# Editing a minibinder against Ostreococcus COQ4

The target is the mitochondrial ubiquinone biosynthesis protein COQ4 homolog from Ostreococcus.

Target sequence: MPNLELPTRMLPRVLLPTLAALGAILHPERADLVGITSETIGVFKFERILSQLLQDRNGRAMLRDRQRISEHSLLKARLCERGSLGHAYAKFMDSRQFEPSARPPVRFVQDKQSRYIAIRLREIHDILHVLYDCPTTLKGELTLKAIEFVQYGLPAHWASAYFAPSRLPLAERNFLTNQLFPWAIRTASKAPNLLSFDYESLFHTPIDQLRDDWKIERIPCSSA

Starting binder sequence: MIEEYEKFLKKLYGPDTEDAKYYFKLFKMLFNAYVDNGASEEEQLEFFLVFLAGTAEEYRRENQ

Predicted starting complex, target first:
Amino acid sequence: MPNLELPTRMLPRVLLPTLAALGAILHPERADLVGITSETIGVFKFERILSQLLQDRNGRAMLRDRQRISEHSLLKARLCERGSLGHAYAKFMDSRQFEPSARPPVRFVQDKQSRYIAIRLREIHDILHVLYDCPTTLKGELTLKAIEFVQYGLPAHWASAYFAPSRLPLAERNFLTNQLFPWAIRTASKAPNLLSFDYESLFHTPIDQLRDDWKIERIPCSSA
Amino acid sequence: MIEEYEKFLKKLYGPDTEDAKYYFKLFKMLFNAYVDNGASEEEQLEFFLVFLAGTAEEYRRENQ
Repeated sequence: MPNLELPTRMLPRVLLPTLAALGAILHPERADLVGITSETIGVFKFERILSQLLQDRNGRAMLRDRQRISEHSLLKARLCERGSLGHAYAKFMDSRQFEPSARPPVRFVQDKQSRYIAIRLREIHDILHVLYDCPTTLKGELTLKAIEFVQYGLPAHWASAYFAPSRLPLAERNFLTNQLFPWAIRTASKAPNLLSFDYESLFHTPIDQLRDDWKIERIPCSSA
Repeated sequence: MIEEYEKFLKKLYGPDTEDAKYYFKLFKMLFNAYVDNGASEEEQLEFFLVFLAGTAEEYRRENQ
């Protein structure tokens, strides 16, 4: 068995989150311990996403232009022809009475660039529902989070959704782990960097063409 | 790291509980995907510690 030997320079970065997590377990009233753990763990993941975006022409353009999906984007999407990404996005949002700007503010991310990335991740989440045809049921949301984890590598933010077994009957937990999650991992691994695209400029594109070009498979049980 | 997490789950939930099986399967799938996508040793250790701490926290919340 390998021991968990750490370089000396990494011990504070690893040990502090571990101690804070253990402290939060023993003393749930200590919100500062939960905050320290979340903030410390999150730092590495935003750096990874930023690095991936900077290596990609589309990602650099996204960061430069601060691309957003807004209510104006939704108005444009409604005007798109049937079969397009925009039409499918508008149908998804309108049938659920979703608005792009209704998401809660990002509170614990101080860096402007990291804050933008967090906002963009939330905006693109709805696009991914449409691309993968994932429903907004609990099963659909958890399956989409597996796709997002493979794409973005945000363990702290996505791991919490996978620790909520009390929300799912045993048979549904088994269906997720035996069928949906393996599917999600396979299809997300084949896709390009989905965060980097200017989806607003792609609204007129046929959605099936995007799925084919990007190796995106529709969720096998979206009708269920 | 996968074996260490499995031992932790067996100690925390018991060796053949549905919760232990669920968390182990979930961890194994996500960790393997993370490694396959090029996660460094530092990132792998962070993943392991996040899941370890998160599992302990979730266990505490379930038993409060």

All structures and binding effects described here are computed, and none is measured.

## Round 1: L30->Y + T55->D

The predicted verdict on L30->Y + T55->D is a loss. Binder L30, on helix 2, rests against target F149 and Y162, while T55, on helix 3, grazes target F163. The edited binder cannot be placed reliably, so its contacts are unknown. Tyrosine may crowd the aromatic patch, or aspartate may bring charge too near a nonpolar surface. The starting design remains the parent sequence.

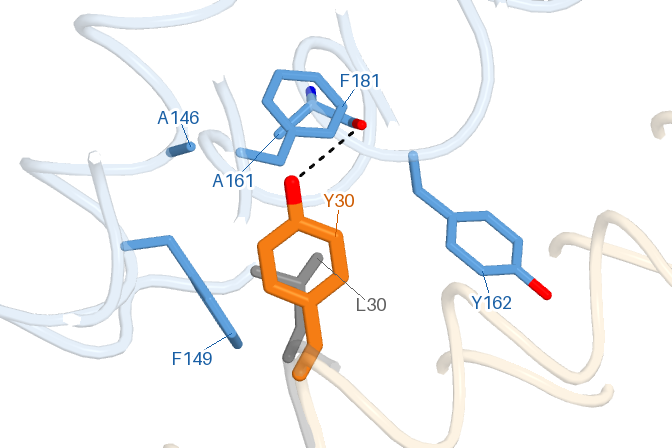
L30->Y near target F149, Y162 and F181, with the old side chain gray, the new one orange and target residues blue. Dashes in these pictures mark polar contacts in a single prediction; a bond that most other predictions lack is treated as absent in the text.

## Round 2: F51->Y + A56->I

Once F51->Y + A56->I is made, the binder is expected to grip about as tightly as the parent sequence does. On helix 3, F51 touches target F163, and tyrosine also reaches target P155 and Y162. Binder position 56 makes no lasting contact either way. More contacts need not mean a better design, and neither edit is kept.

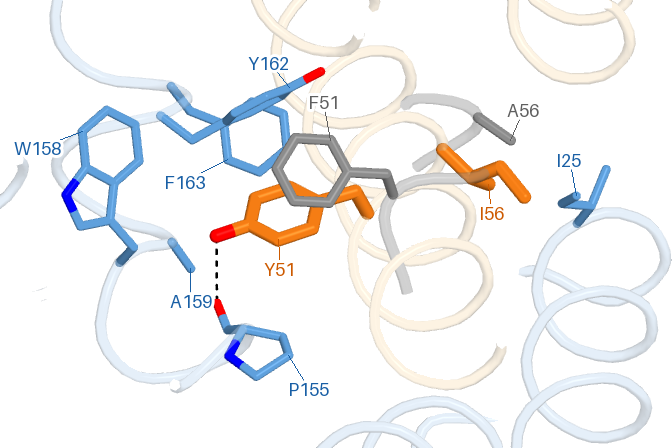
F51->Y + A56->I, with target P155, Y162 and F163.

## Round 3: M29->F

If M29->F is applied, predicted binding goes down. M29, on helix 2, lies against target T177, F181, P182 and I185; with phenylalanine, no dependable binding arrangement emerges. A flexible methionine probably follows this surface in a way that a rigid ring cannot. M29 stays.

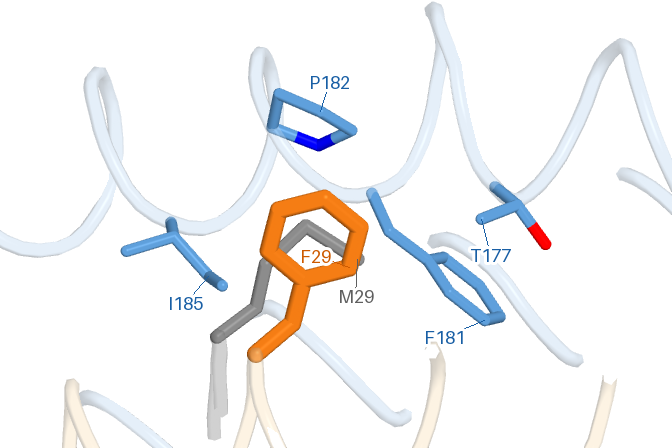
M29->F beside target T177, F181, P182 and I185.

## Round 4: E18->V + E42->F

Once E18->V + E42->F is in the sequence, modelled affinity is essentially unchanged. E18, on helix 2, brushes target L170 and R173, and valine brushes only L170. E42, on helix 3, touches target M10 and forms a salt bridge with target R13, both of which phenylalanine gives up. That bridge therefore seems dispensable. The edits are dropped.

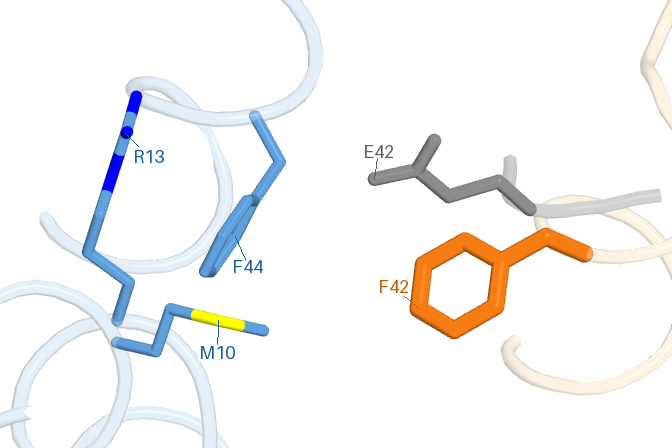
E42->F near target M10, R13 and F44.

## Round 5: R60->G + E62->V

The R60->G + E62->V change is neutral for predicted binding. At the end of helix 3, glycine retains only a trace of the arginine's contact with target P28, and valine gains a glancing contact with target R167. Elsewhere, binder Y23 gains a hydrogen bond to target S166, while binder E42 loses its salt bridge. These effects may be small or may cancel, and the parent sequence stands.

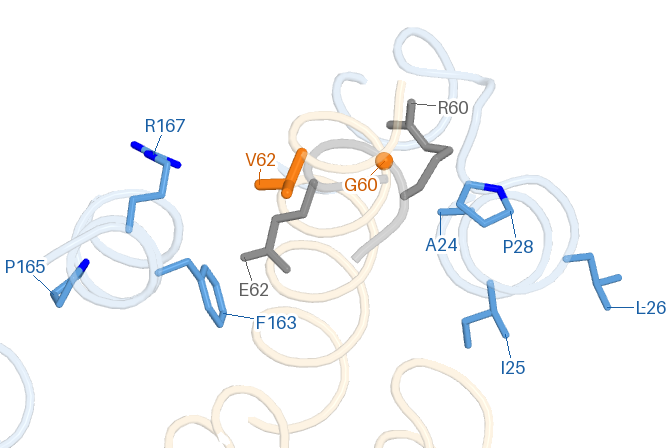
R60->G + E62->V, with target P28 and R167.

## Round 6: E4->A + E43->N

For E4->A + E43->N, the computed verdict is neutral. Position 4, on helix 1, stays off the target. E43, on helix 3, forms salt bridges with target K45 and R48, whereas asparagine only skims R48. New contacts may compensate: binder Y34 hydrogen-bonds to the backbone of target G153, and binder V50 meets target A156. Neither edit is retained.

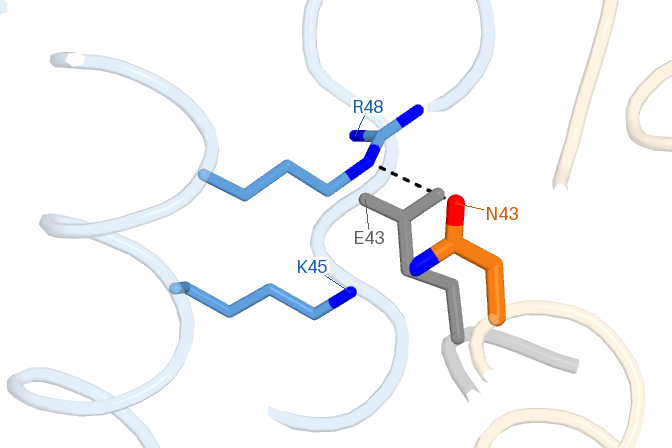
E43->N beside target K45 and R48.

## Round 7: Y5->F + L45->E

Once Y5->F + L45->E is made, the binder is predicted to grip more tightly than the parent sequence does. On helix 3, L45 leans on target L6 and V14; glutamate instead forms a salt bridge with target R9 and touches target M10. On helix 1, position 5 trades a faint contact with target F163 for one with Y162.

The binder also shifts, bringing its L30 against target A161 and its Y34 against target W158. The gain could come from the charge pair or the new seating, and neither edit can be credited alone. Both enter the parent sequence.

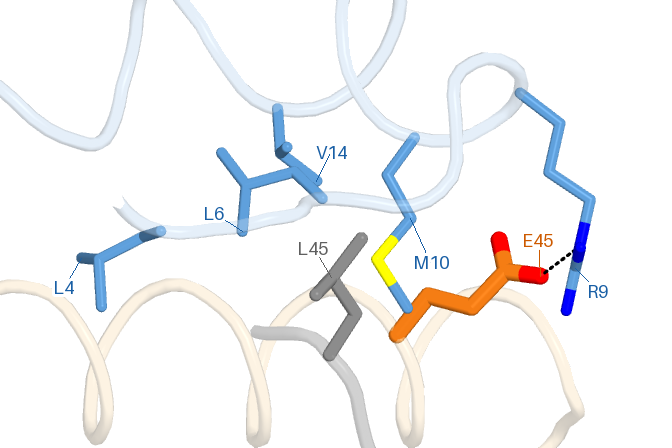
L45->E among target L6, R9, M10 and V14.

## Round 8: A33->K + E42->I

If A33->K + E42->I is applied, computed binding falls sharply. A33, on helix 2, sits against target I185. Lysine keeps that contact, reaches target V150 and hydrogen-bonds to target S189, and the binder moves. Isoleucine at 42 loses the bridge to target R13.

Since losing that bridge is tolerated in round 4, the likelier cause is a long, charged lysine in a tight nonpolar site, although the pair does not prove it. Both edits are discarded.

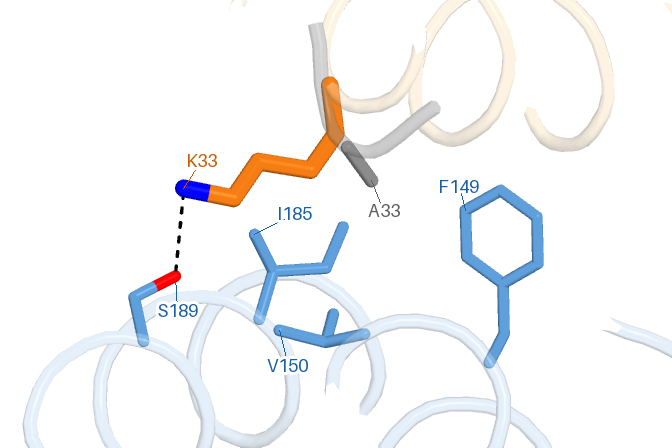
A33->K near target V150, I185 and S189.

## Round 9: F48->L + L52->M

With F48->L + L52->M in the sequence, expected affinity is about the same. On helix 3, position 48 has no persistent contact before or after, and methionine at 52 loses the leucine's contact with target L4. That contact appears to contribute little. The parent sequence is unchanged.

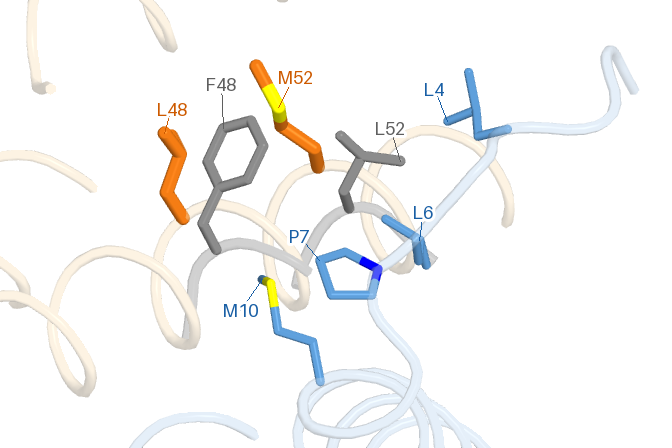
F48->L + L52->M, with target L4, L6, P7 and M10.

## Round 10: E43->K

The E43->K change hurts predicted binding badly. Glutamate pairs with target R48, whereas lysine puts a positive charge beside that arginine. The binder shifts: its L30 leaves target A161, its Y34 leaves target W158, and its Y23 and E58 meet target F163. Neutral asparagine is tolerated here in round 6, so repulsion probably matters more than the missing bridge. E43 stays.

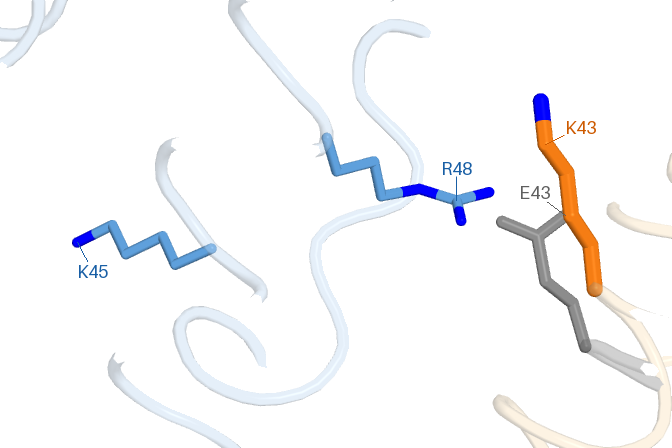
E43->K beside target K45 and R48.

## Round 11: L12->I + Y22->Q

The modelled verdict on L12->I + Y22->Q is a large loss. Y22, on helix 2, lies along target R173 and T177, and glutamine swaps this packing for a hydrogen bond to target N174. On helix 1, isoleucine at 12 loses the leucine's contact with target P2. Binder D19 gains a salt bridge with target R173, but the new polar contacts apparently cannot replace the lost packing. Either edit could be responsible, and neither is kept.

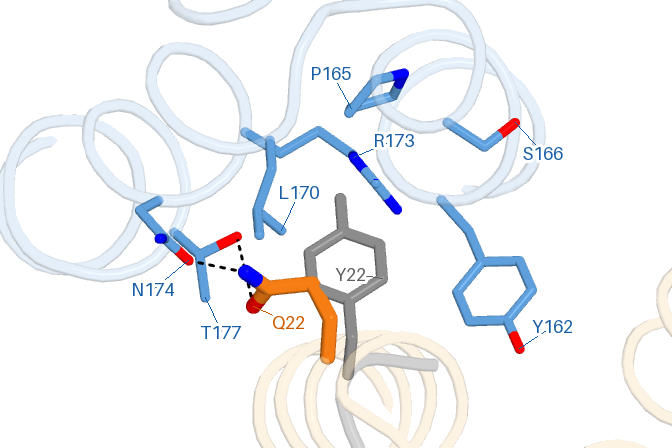
Y22->Q near target R173, N174 and T177.

## Round 12: L12->T + Y34->I

Once L12->T + Y34->I is made, the predicted grip is looser than that of the parent sequence. Y34, on helix 2, spans target F149 and W158, while the shorter isoleucine reaches only F149. Binder position 12 again loses target P2, so the cost may arise at either site. Both edits are dropped.

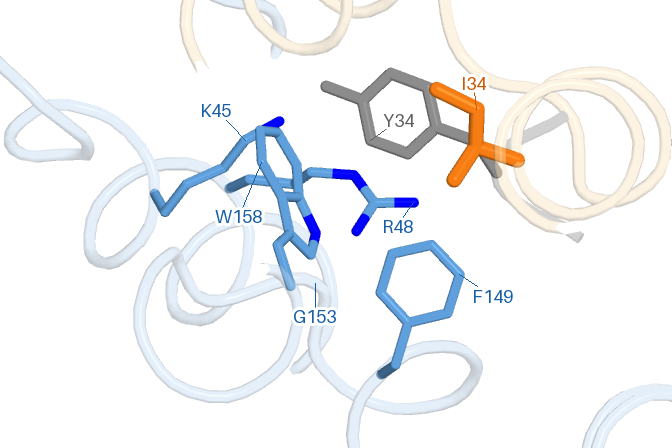
Y34->I with target F149, G153 and W158.

## Round 13: K10->E + Y34->F

If K10->E + Y34->F is applied, modelled binding goes up. Phenylalanine keeps the tyrosine's contacts with target F149 and W158 and adds target G153. Removing the hydroxyl plausibly lets the ring settle closer. Position 10, on helix 1, has no stable target contact in either form, though its charge reversal could act indirectly. Both edits join the parent sequence.

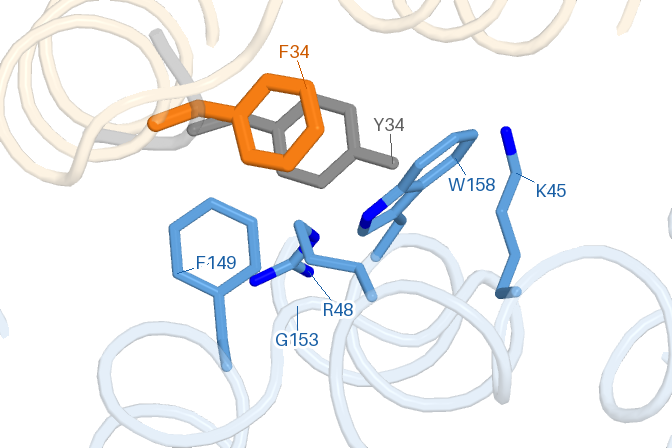
Y34->F with target F149, G153 and W158.

## Round 14: F51->L

Once F51->L is in the sequence, predicted affinity is much higher. Both side chains contact target W158 and Y162, and binder F47 loses its contact with target F149, so the contacts alone do not explain the gain. Perhaps the smaller leucine fits more easily against the two rings, which would agree with tyrosine offering no benefit in round 2. L51 is carried forward.

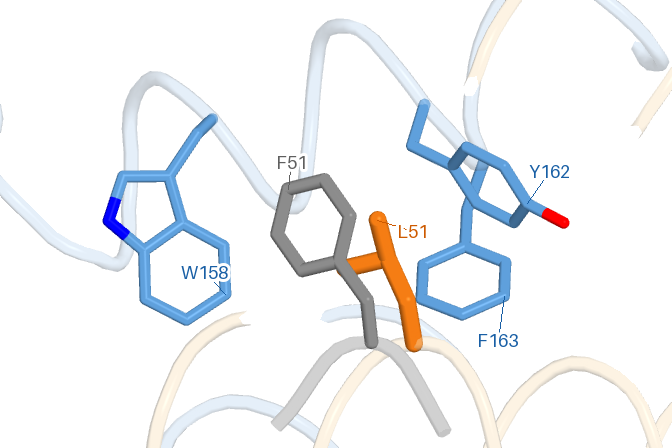
F51->L beside target W158, Y162 and F163.

## Round 15: E45->S + A53->I

The E45->S + A53->I change is neutral for computed binding. By now binder E45 has no lasting target contact, and serine has none either, so the bridge from round 7 seems unnecessary. On helix 3, A53 grazes target L22, and isoleucine also grazes target L19. Binder L49 gains target L15 and binder E58 gains target F163, without net benefit. The edits are not kept.

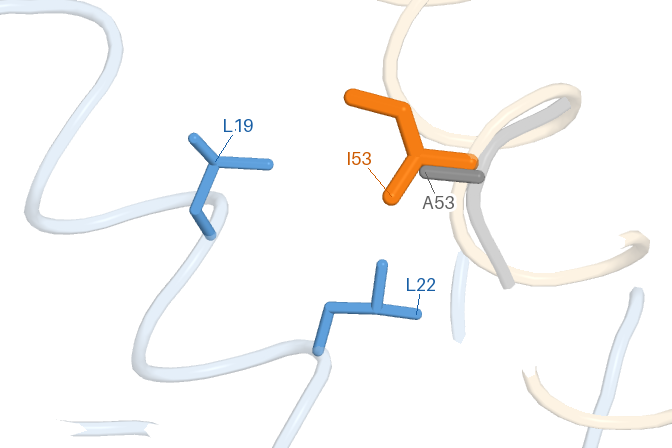
A53->I near target L19 and L22.

## The resulting design

The best design is the parent sequence from round 14, carrying Y5->F + K10->E + Y34->F + L45->E + F51->L. It is predicted to bind far better than the start, and its interface is modelled with confidence.

Final sequence: MIEEFEKFLEKLYGPDTEDAKYYFKLFKMLFNAFVDNGASEEEQEEFFLVLLAGTAEEYRRENQ

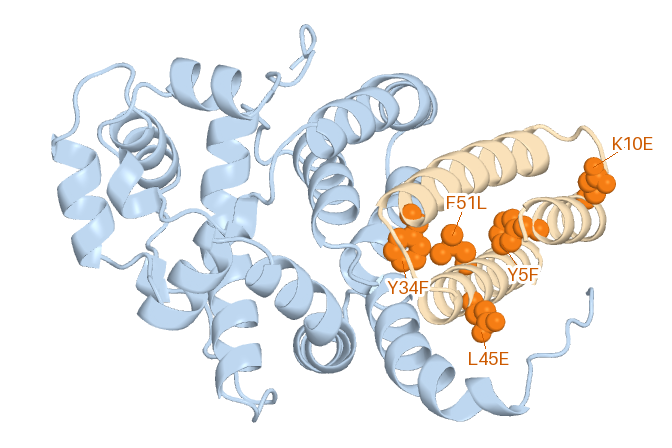
The final complex, with the target pale blue, the binder pale orange and side chains that differ from the start as orange spheres.

## What this target wants

The predictions favor a closely fitted nonpolar face against target F149, W158, Y162, F181 and I185. Binder helix 2 supplies L26, a flexible M29, L30, a small A33 and an aromatic F34. Helix 3 adds F47, V50 and L51, where leucine in place of phenylalanine is the clearest single improvement.

Around this core, the favored design lays Y22 along target R173 and T177, and sets acidic E43 and E46 opposite target R48 and K45. Binder Y23, K25, N37 and T55 add hydrogen bonds, while positions 18, 45, 60 and 62 appear tolerant.

The predictions argue against a positive charge at binder position 43 and a rigid ring at 29. Less certainly, because the edits come in pairs, they disfavor lysine at 33, tyrosine at 30, aspartate at 55, isoleucine at 34, and replacing L12 or Y22.